The target is a DUF2218 domain-containing protein from Alphaproteobacteria.

Target sequence: MPACHVTISTDHASKYLQQLCKHFAHKVDVNYDKEAGFAALPPGPCTLKASATELYIYCQSDKTNALPISRSIVETHLVKFAWRENLTIIWQDCPDLEEQKKEAQHG

Starting nanobody, numbered sequentially along the chain: QVQLVESGGGLVQAEGSLRLSCLVSGDSFRFYIKGWYRQAPGKQREFVARINPTGGTKYADSVRGRFTISKDNSKKTLYLQMGSLQPEDTAVYYCRLDSFRVYWGQGTQVTVSS

Here is the predicted structure of the unmutated complex.
């Protein structure tokens, strides 16, 4: 299943995780505590983890056009909650690209 | 670290039933997306079923109505109840945990005789 993820450096990872999950719980099924969470977002599932210094977010979908929507939903709300910080949010894809198979063959 | 151990496989006659278990060691069992995959000899590994942390499920068309995925957070165990088994269900069955990191079990053999 196609996926994208981001690791965000912040000392407030648990705070942002809980704010995001609390917000999403108004509209979708959510389960979370201070260190981890899950939200059944419409484009697909999204999992979150918080350490003391990092917020990890992992979005999946079985629909090819859905991941950009998932990223937009997460980013829109995260930047709102983290307005006092200059968070850098650079998503990485987990593709099934032929380039990954090509690299494994040479590696 | 997270470890996954499958059990409950074996030999069963067609139309029979089996229940697979996957015991997970490690912290965050509750928040992973959990799934079963299978691989028949000479074929690629294929999706069977998954369950998310809020209880939502999805099944491959080939098993829907015959297989049921479930979980028990207190026991950190994922289950697959397999009914109306057919020879084409013969495969090694793997459990999988999925978040920003993927974990696989070692697999359990299921053999369905006609």
């Amino acid at each position: 299943m196609p996926a994208c993820h981001v690791t965000i450096s912040t000392d407030h990872a648990s705070k942002y995780l809980q704010q995001l999950c609390k917000h999403f719980a108004h509209k979708v099924d959510v389960n979370y505590d201070k260190e981890a969470g899950f939200a059944a977002l419409p484009p697909g599932p999204c999992t979150l983890k918080a350490s003391a210094t990092e917020l990890y977010i992992y979005c999946q979908s079985d629909k090819t056009n859905a991941l950009p929507i998932s990223r937009s939903i997460v980013e829109t709300h995260l930047v709102k909650f983290a307005w006092r910080e200059n968070l850098t949010i650079i998503w990485q894809d987990c593709p099934d690209l032929e380039e990954q198979k090509k690299e494994a063959q040479h590696g | 670290q997270v470890q996954l151990v499958e059990s409950g496989g074996g030999l069963v006659q067609a139309e029979g039933s089996l229940r697979l278990s996957c015991l997970v060691s490690g912290d965050s069992f509750r928040f992973y997306i959990k799934g079963w995959y299978r691989q028949a000899p000479g074929k690629q590994r294929e999706f069977v079923a998954r369950i998310n942390p809020t209880g939502g499920t999805k099944y491959a068309d080939s098993v829907r109505g015959r297989f049921t995925i479930s979980k028990d957070n207190s026991k950190k165990t994922l289950y697959l109840q397999m009914g109306s088994l057919q020879p084409e269900d013969t495969a090694v069955y793997y459990c999988r945990l999925d978040s920003f990191r993927v974990y696989w079990g070692q697999g359990t053999q299921v053999t369905v005789s006609s």

All structures and binding effects described here are computed predictions, not measurements.

The first step is P53I in the nanobody's CDR2, where Pro53 rests against the target's Phe38. The mutation is predicted to impair binding severely, and no reliable bound pose emerges. Proline restricts the backbone, so it may hold this loop in a shape that isoleucine cannot maintain. The starting sequence remains the working design.

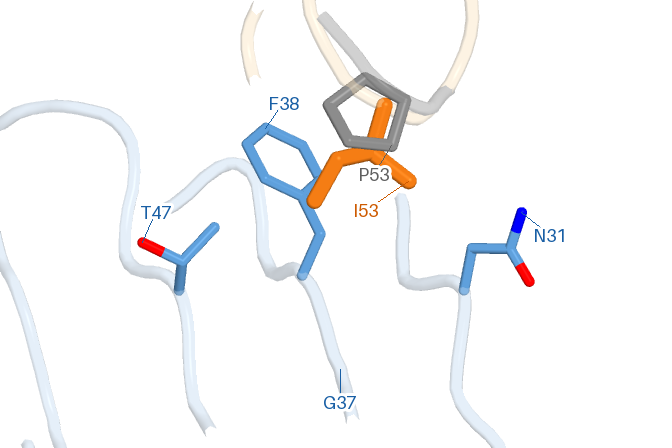
P53I overlaid on the earlier pose, with the old side chain in gray, the new one in orange, and target residues including Phe38 in blue. Here and below, any dashes link polar atoms that lie close in one sampled model; the description keeps to bonds found in a majority of the models.

Next comes F31I in CDR1. Phe31 lies across the target's Asn31, Tyr32, Asp33, Ala36 and Gly37. The variant is predicted to bind more weakly and is set aside. The pose shifts, and isoleucine keeps only Ala36 and Gly37 of those partners while adding the target's Thr47. A short, branched side chain probably covers this patch less well than a flat ring.

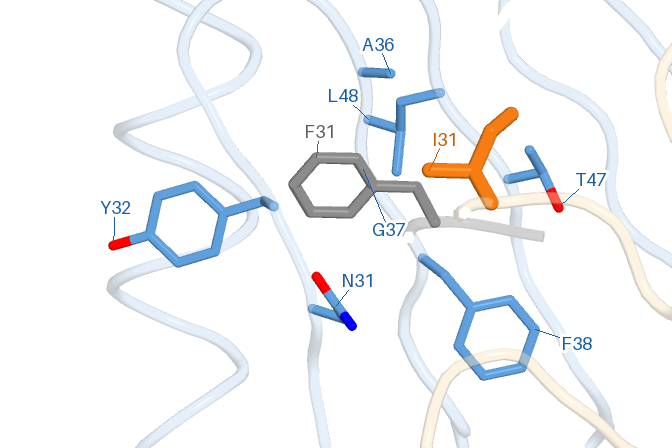
F31I near target residues Asn31, Tyr32, Ala36, Gly37 and Thr47.

The third step combines N52T and T54V in CDR2 with V102S in CDR3. Asn52 touches the target's Phe38, Thr54 touches Asp29, Val30 and Phe38, and Val102 has no consistent partner. Together they are predicted to improve binding, and all three enter the working design. Thr52 adds Pro45 to its contacts, Val54 loses Val30, and Ser102 stays clear of the target. The nanobody's Ile33 gains the target's Thr47, Tyr58 and Gln60, while its Arg30 loses a salt bridge to Asp33. Closer packing may outweigh that loss, though no single mutation can take the credit.

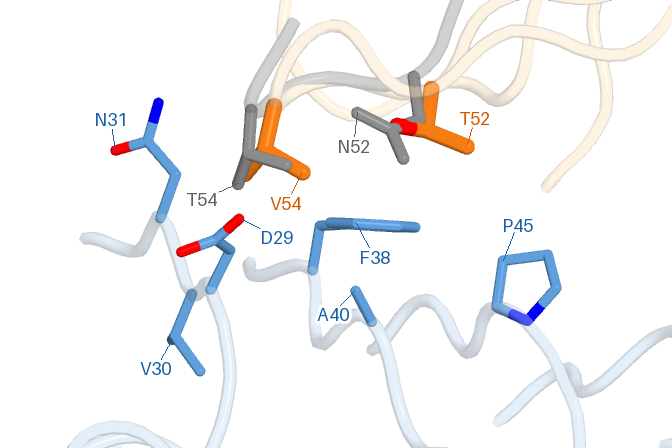
N52T and T54V beside target residues Asp29, Val30, Phe38 and Pro45.

D98E lengthens an acidic side chain in CDR3, where Asp98 currently leans on the target's Tyr58. This is predicted to be beneficial, and it is carried forward. The pose shifts, and Glu98 hydrogen-bonds to Tyr58 and Gln60 while still packing against the tyrosine. The extra methylene may let the carboxylate reach this polar patch more comfortably.

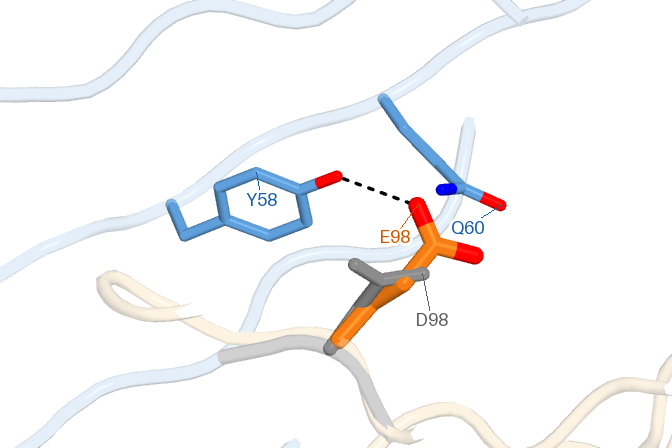
D98E with the target's Tyr58 and Gln60.

In CDR1, I33L swaps one hydrophobic isomer for another at a position touching the target's Pro45, Thr47 and Gln60. The change is predicted to be roughly neutral, so the working design keeps isoleucine. Leucine preserves all three contacts and adds Phe38, suggesting that either shape fits.

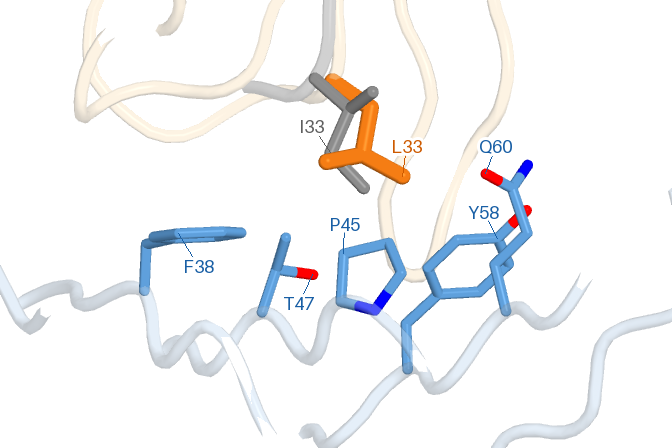
I33L among target residues Phe38, Pro45, Thr47 and Gln60.

The sixth step joins I33L to T52I and P53S. Ile33 meets the target's Pro45, Thr47 and Gln60, while Thr52 and Pro53 both sit on Phe38. This combination is expected to hurt badly and is dropped. It yields no dependable pose. Since I33L alone makes little difference, suspicion falls on the CDR2 mutations, particularly the loss of proline.

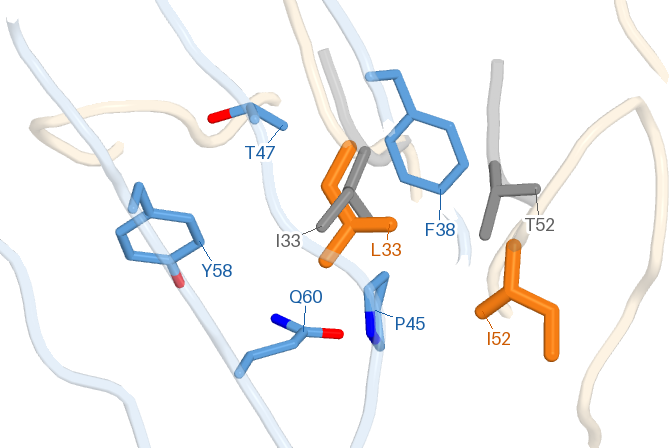
I33L and T52I superimposed on the earlier pose, near the target's Phe38, Pro45, Thr47 and Gln60.

R96Y replaces a CDR3 arginine that only grazes the target's Gln100. The variant is predicted to bind much more weakly, so arginine stays. Tyr96 finds no lasting partner, and the pose moves. The nanobody's Phe47 leaves the target's Met1, its Lys58 leaves Asp62, and its Phe100 trades Lys49 for His5. Arg96 may therefore matter indirectly, by supporting the loop or the docking angle.

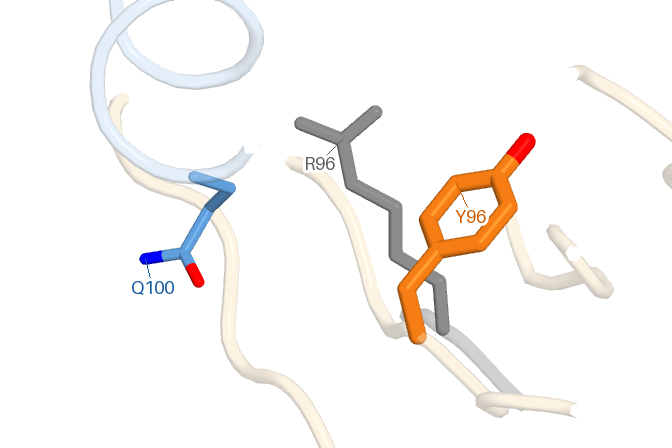
R96Y beside the target's Gln100.

S99A removes the hydroxyl through which Ser99, in CDR3, hydrogen-bonds to the target's Thr47. The mutation is predicted to be strongly deleterious and is not kept. Alanine still touches Thr47 but has no side-chain group to bond with it, and the nanobody's Lys58 loses contact with Met1. The missing hydrogen bond is the likeliest cause.

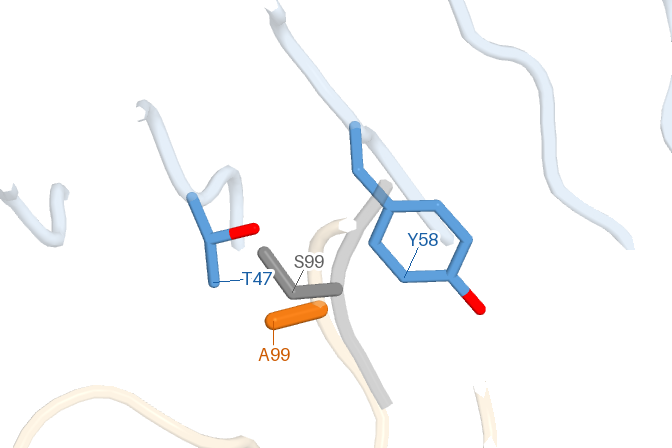
S99A next to the target's Thr47 and Tyr58.

Step nine introduces F31L, I33V and T52M. Phe31 covers the target's patch from Asn31 to Gly37, Ile33 contacts Pro45, Thr47 and Gln60, and Thr52 contacts Phe38. The trio is predicted to impair binding sharply, leaving the working design unchanged. No trustworthy complex is obtained. Shrinking two CDR1 side chains while lengthening one in CDR2 may spoil the fit, but their effects cannot be separated.

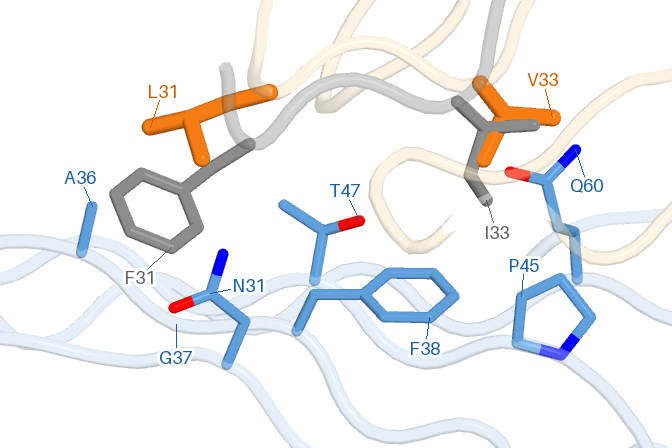
F31L and I33V with target residues including Asn31, Ala36, Pro45 and Thr47.

The tenth step pairs R50Y with V54T in CDR2, the latter restoring the starting residue. Arg50 by now only brushes the target's Met1, Pro45 and Gln60, while Val54 touches Asp29 and Phe38. The pair is predicted to bind more tightly and becomes the working design. Tyr50 settles against Met1, and Thr54 contacts Asp29, Val30, Asn31 and Phe38, although Glu98 gives up its hydrogen bond to Gln60. An aromatic ring plausibly suits methionine, and threonine a partly polar surface, so either mutation could contribute.

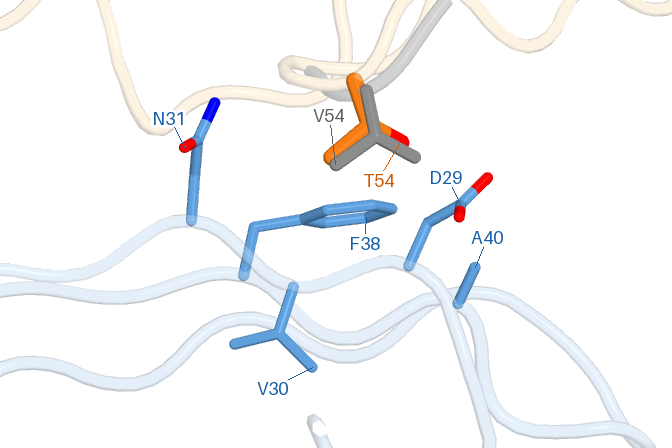
V54T near target residues Asp29, Val30, Asn31 and Phe38.

F100V shrinks the CDR3 residue that lies against the target's Lys49 and Tyr56. It is expected to hurt considerably, and phenylalanine is retained. Valine keeps Tyr56 but loses Lys49. It is probably too short to span both the tyrosine ring and the hydrocarbon stem of the lysine.

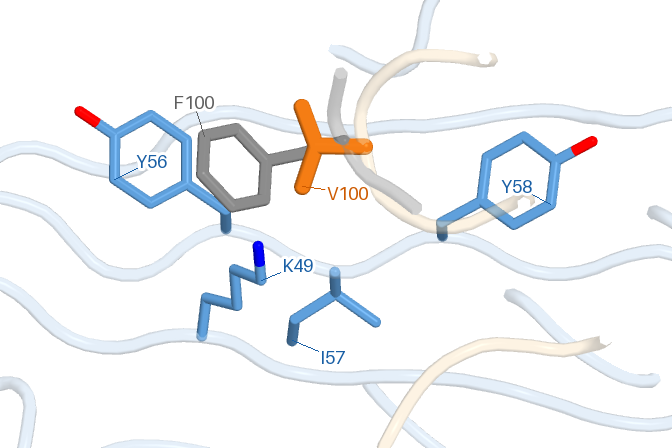
F100V facing the target's Lys49 and Tyr56.

T52N and E98D then return two positions to their starting residues. Thr52 touches the target's Phe38, and Glu98 both packs against and hydrogen-bonds to Tyr58. The double reversion is predicted to be deleterious and is discarded. Asn52 and Asp98 make the same contacts, so these do not explain the difference. The result does agree with the predicted gains in the steps that introduced threonine and glutamate.

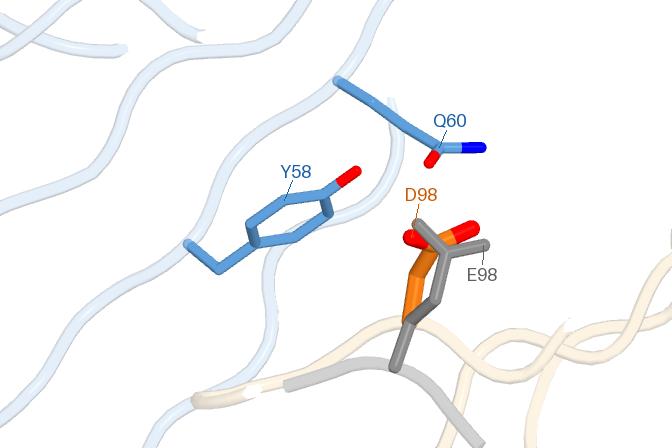
E98D beside the target's Tyr58 and Gln60.

Step thirteen tries Y50Q and T54W. Tyr50 rests on the target's Met1, and Thr54 on Asp29, Val30, Asn31 and Phe38. The variant is predicted to bind far more weakly, so neither mutation is adopted. Gln50 and Glu98 both gain hydrogen bonds to Gln60, but position 50 and the framework's Phe47 let go of Met1. Trp54 retains only Phe38 and adds Ala40. The new bonds apparently cannot make up for the lost packing.

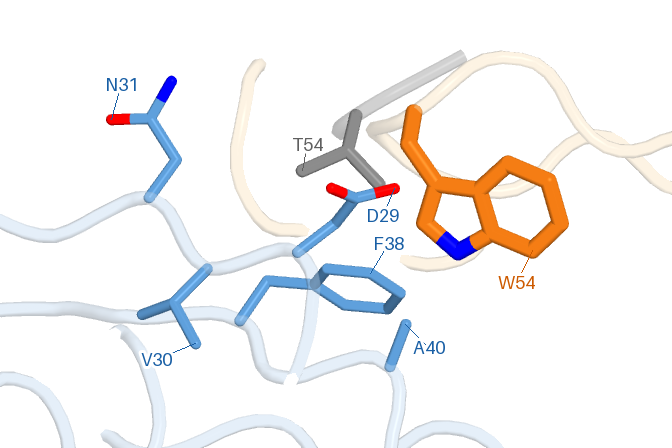
T54W with target residues Asp29, Val30, Asn31, Phe38 and Ala40.

Y50L and P53V put aliphatic side chains in place of Tyr50, which touches the target's Met1, and Pro53, which touches Phe38. They are predicted to impair binding greatly and are left behind. No convincing pose is found. Losing proline may be enough to account for this, so the step says little about leucine at position 50.

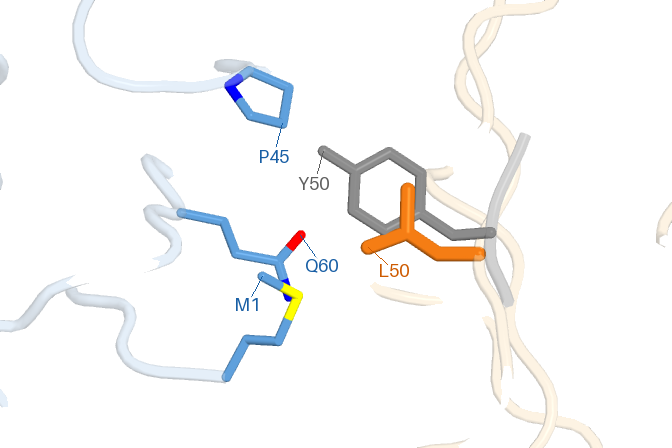
Y50L near the target's Met1, Pro45 and Gln60.

F31Y and F100W enlarge two aromatic residues. Phe31 covers the target's Asn31, Tyr32, Asp33, Ala36 and Gly37, and Phe100 meets Lys49 and Tyr56. The pair is expected to hurt binding, and both phenylalanines stay. Tyr31 keeps every contact, while Trp100 keeps its own and adds Ala36 and Leu48. The contacts offer no explanation, and touching more of the target need not mean fitting it better.

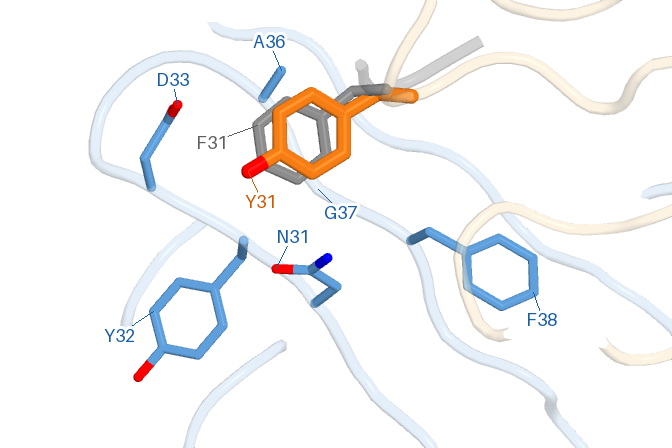
F31Y against target residues Asn31, Tyr32, Asp33, Ala36 and Gly37.

E98Y places a ring where Glu98 packs against and hydrogen-bonds to the target's Tyr58. This is predicted to be highly deleterious, so glutamate remains. Tyr98 touches Tyr58 and Gln60 without hydrogen-bonding to either. The nanobody's Ile33 gains Phe38, but Ser99 loses its bond to Thr47. The bulky ring probably disrupts the polar contacts of both CDR3 residues.

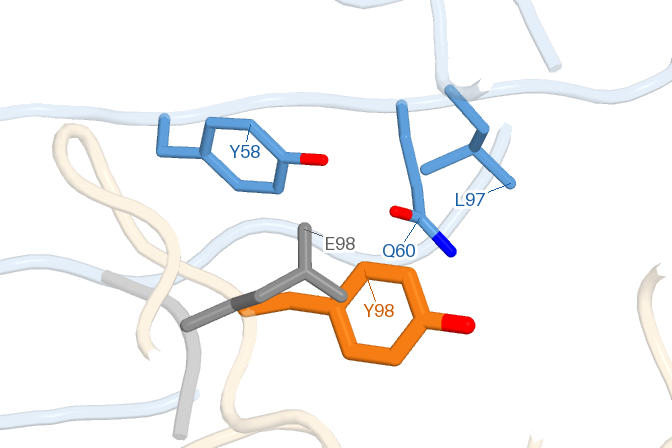
E98Y with the target's Tyr58, Gln60 and Leu97.

P53A substitutes a small side chain for the proline resting on the target's Phe38. The variant is predicted to bind much more weakly and is not taken forward. Alanine still touches Phe38, though the nanobody's Lys58 loses Met1. Since both smaller and bulkier replacements fare poorly, proline's control of the loop backbone is the likely explanation.

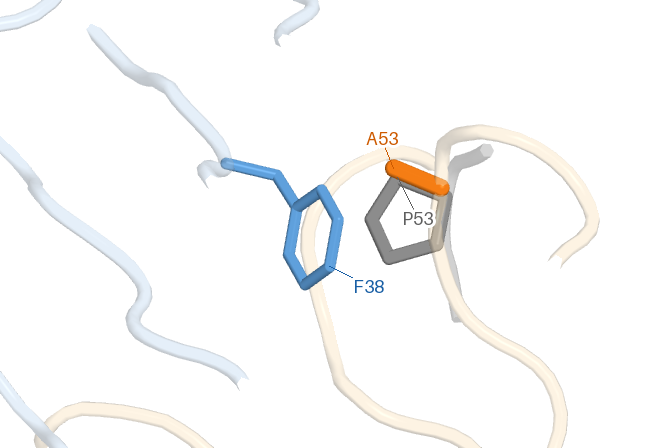
P53A beside the target's Phe38.

The best design overall is the one from step ten, carrying R50Y, N52T, D98E and V102S. It is predicted to bind much more tightly than the starting nanobody, with a confidently modelled interface.

Final sequence: QVQLVESGGGLVQAEGSLRLSCLVSGDSFRFYIKGWYRQAPGKQREFVAYITPTGGTKYADSVRGRFTISKDNSKKTLYLQMGSLQPEDTAVYYCRLESFRSYWGQGTQVTVSS

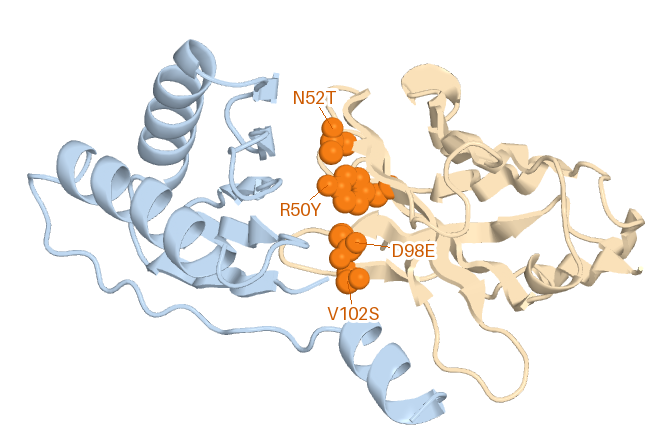
The final complex, with the target in pale blue, the nanobody in pale orange, and side chains that differ from the start as orange spheres.

Against this target, the predictions favor a binder that covers the exposed strands with well-fitted packing and a few hydrogen bonds. In CDR1, that means phenylalanine at 31 over the target's Asn31 to Gly37 patch, and isoleucine or leucine at 33 against Pro45, Thr47 and Gln60. In CDR2, they favor proline at 53, flanked by compact threonines around the target's Phe38, with tyrosine at 50 against Met1. The support for Tyr50 and the threonines comes only from combined mutations.

In CDR3, the preferred residues are arginine at 96, glutamate at 98 bonding to the target's Tyr58, serine at 99 bonding to Thr47, and phenylalanine at 100 across Lys49 and Tyr56. The nanobody's Lys58 adds a salt bridge to Asp62, and its framework residues Gln44, Arg45 and Trp104 touch the target's helical Ala104, Lys101 and Leu97, although none of these positions is varied here.

The predictions argue against replacing the binder's Pro53, removing the Ser99 hydroxyl, putting tyrosine at 96 or 98, and either shrinking Phe31 or Phe100 or enlarging both together.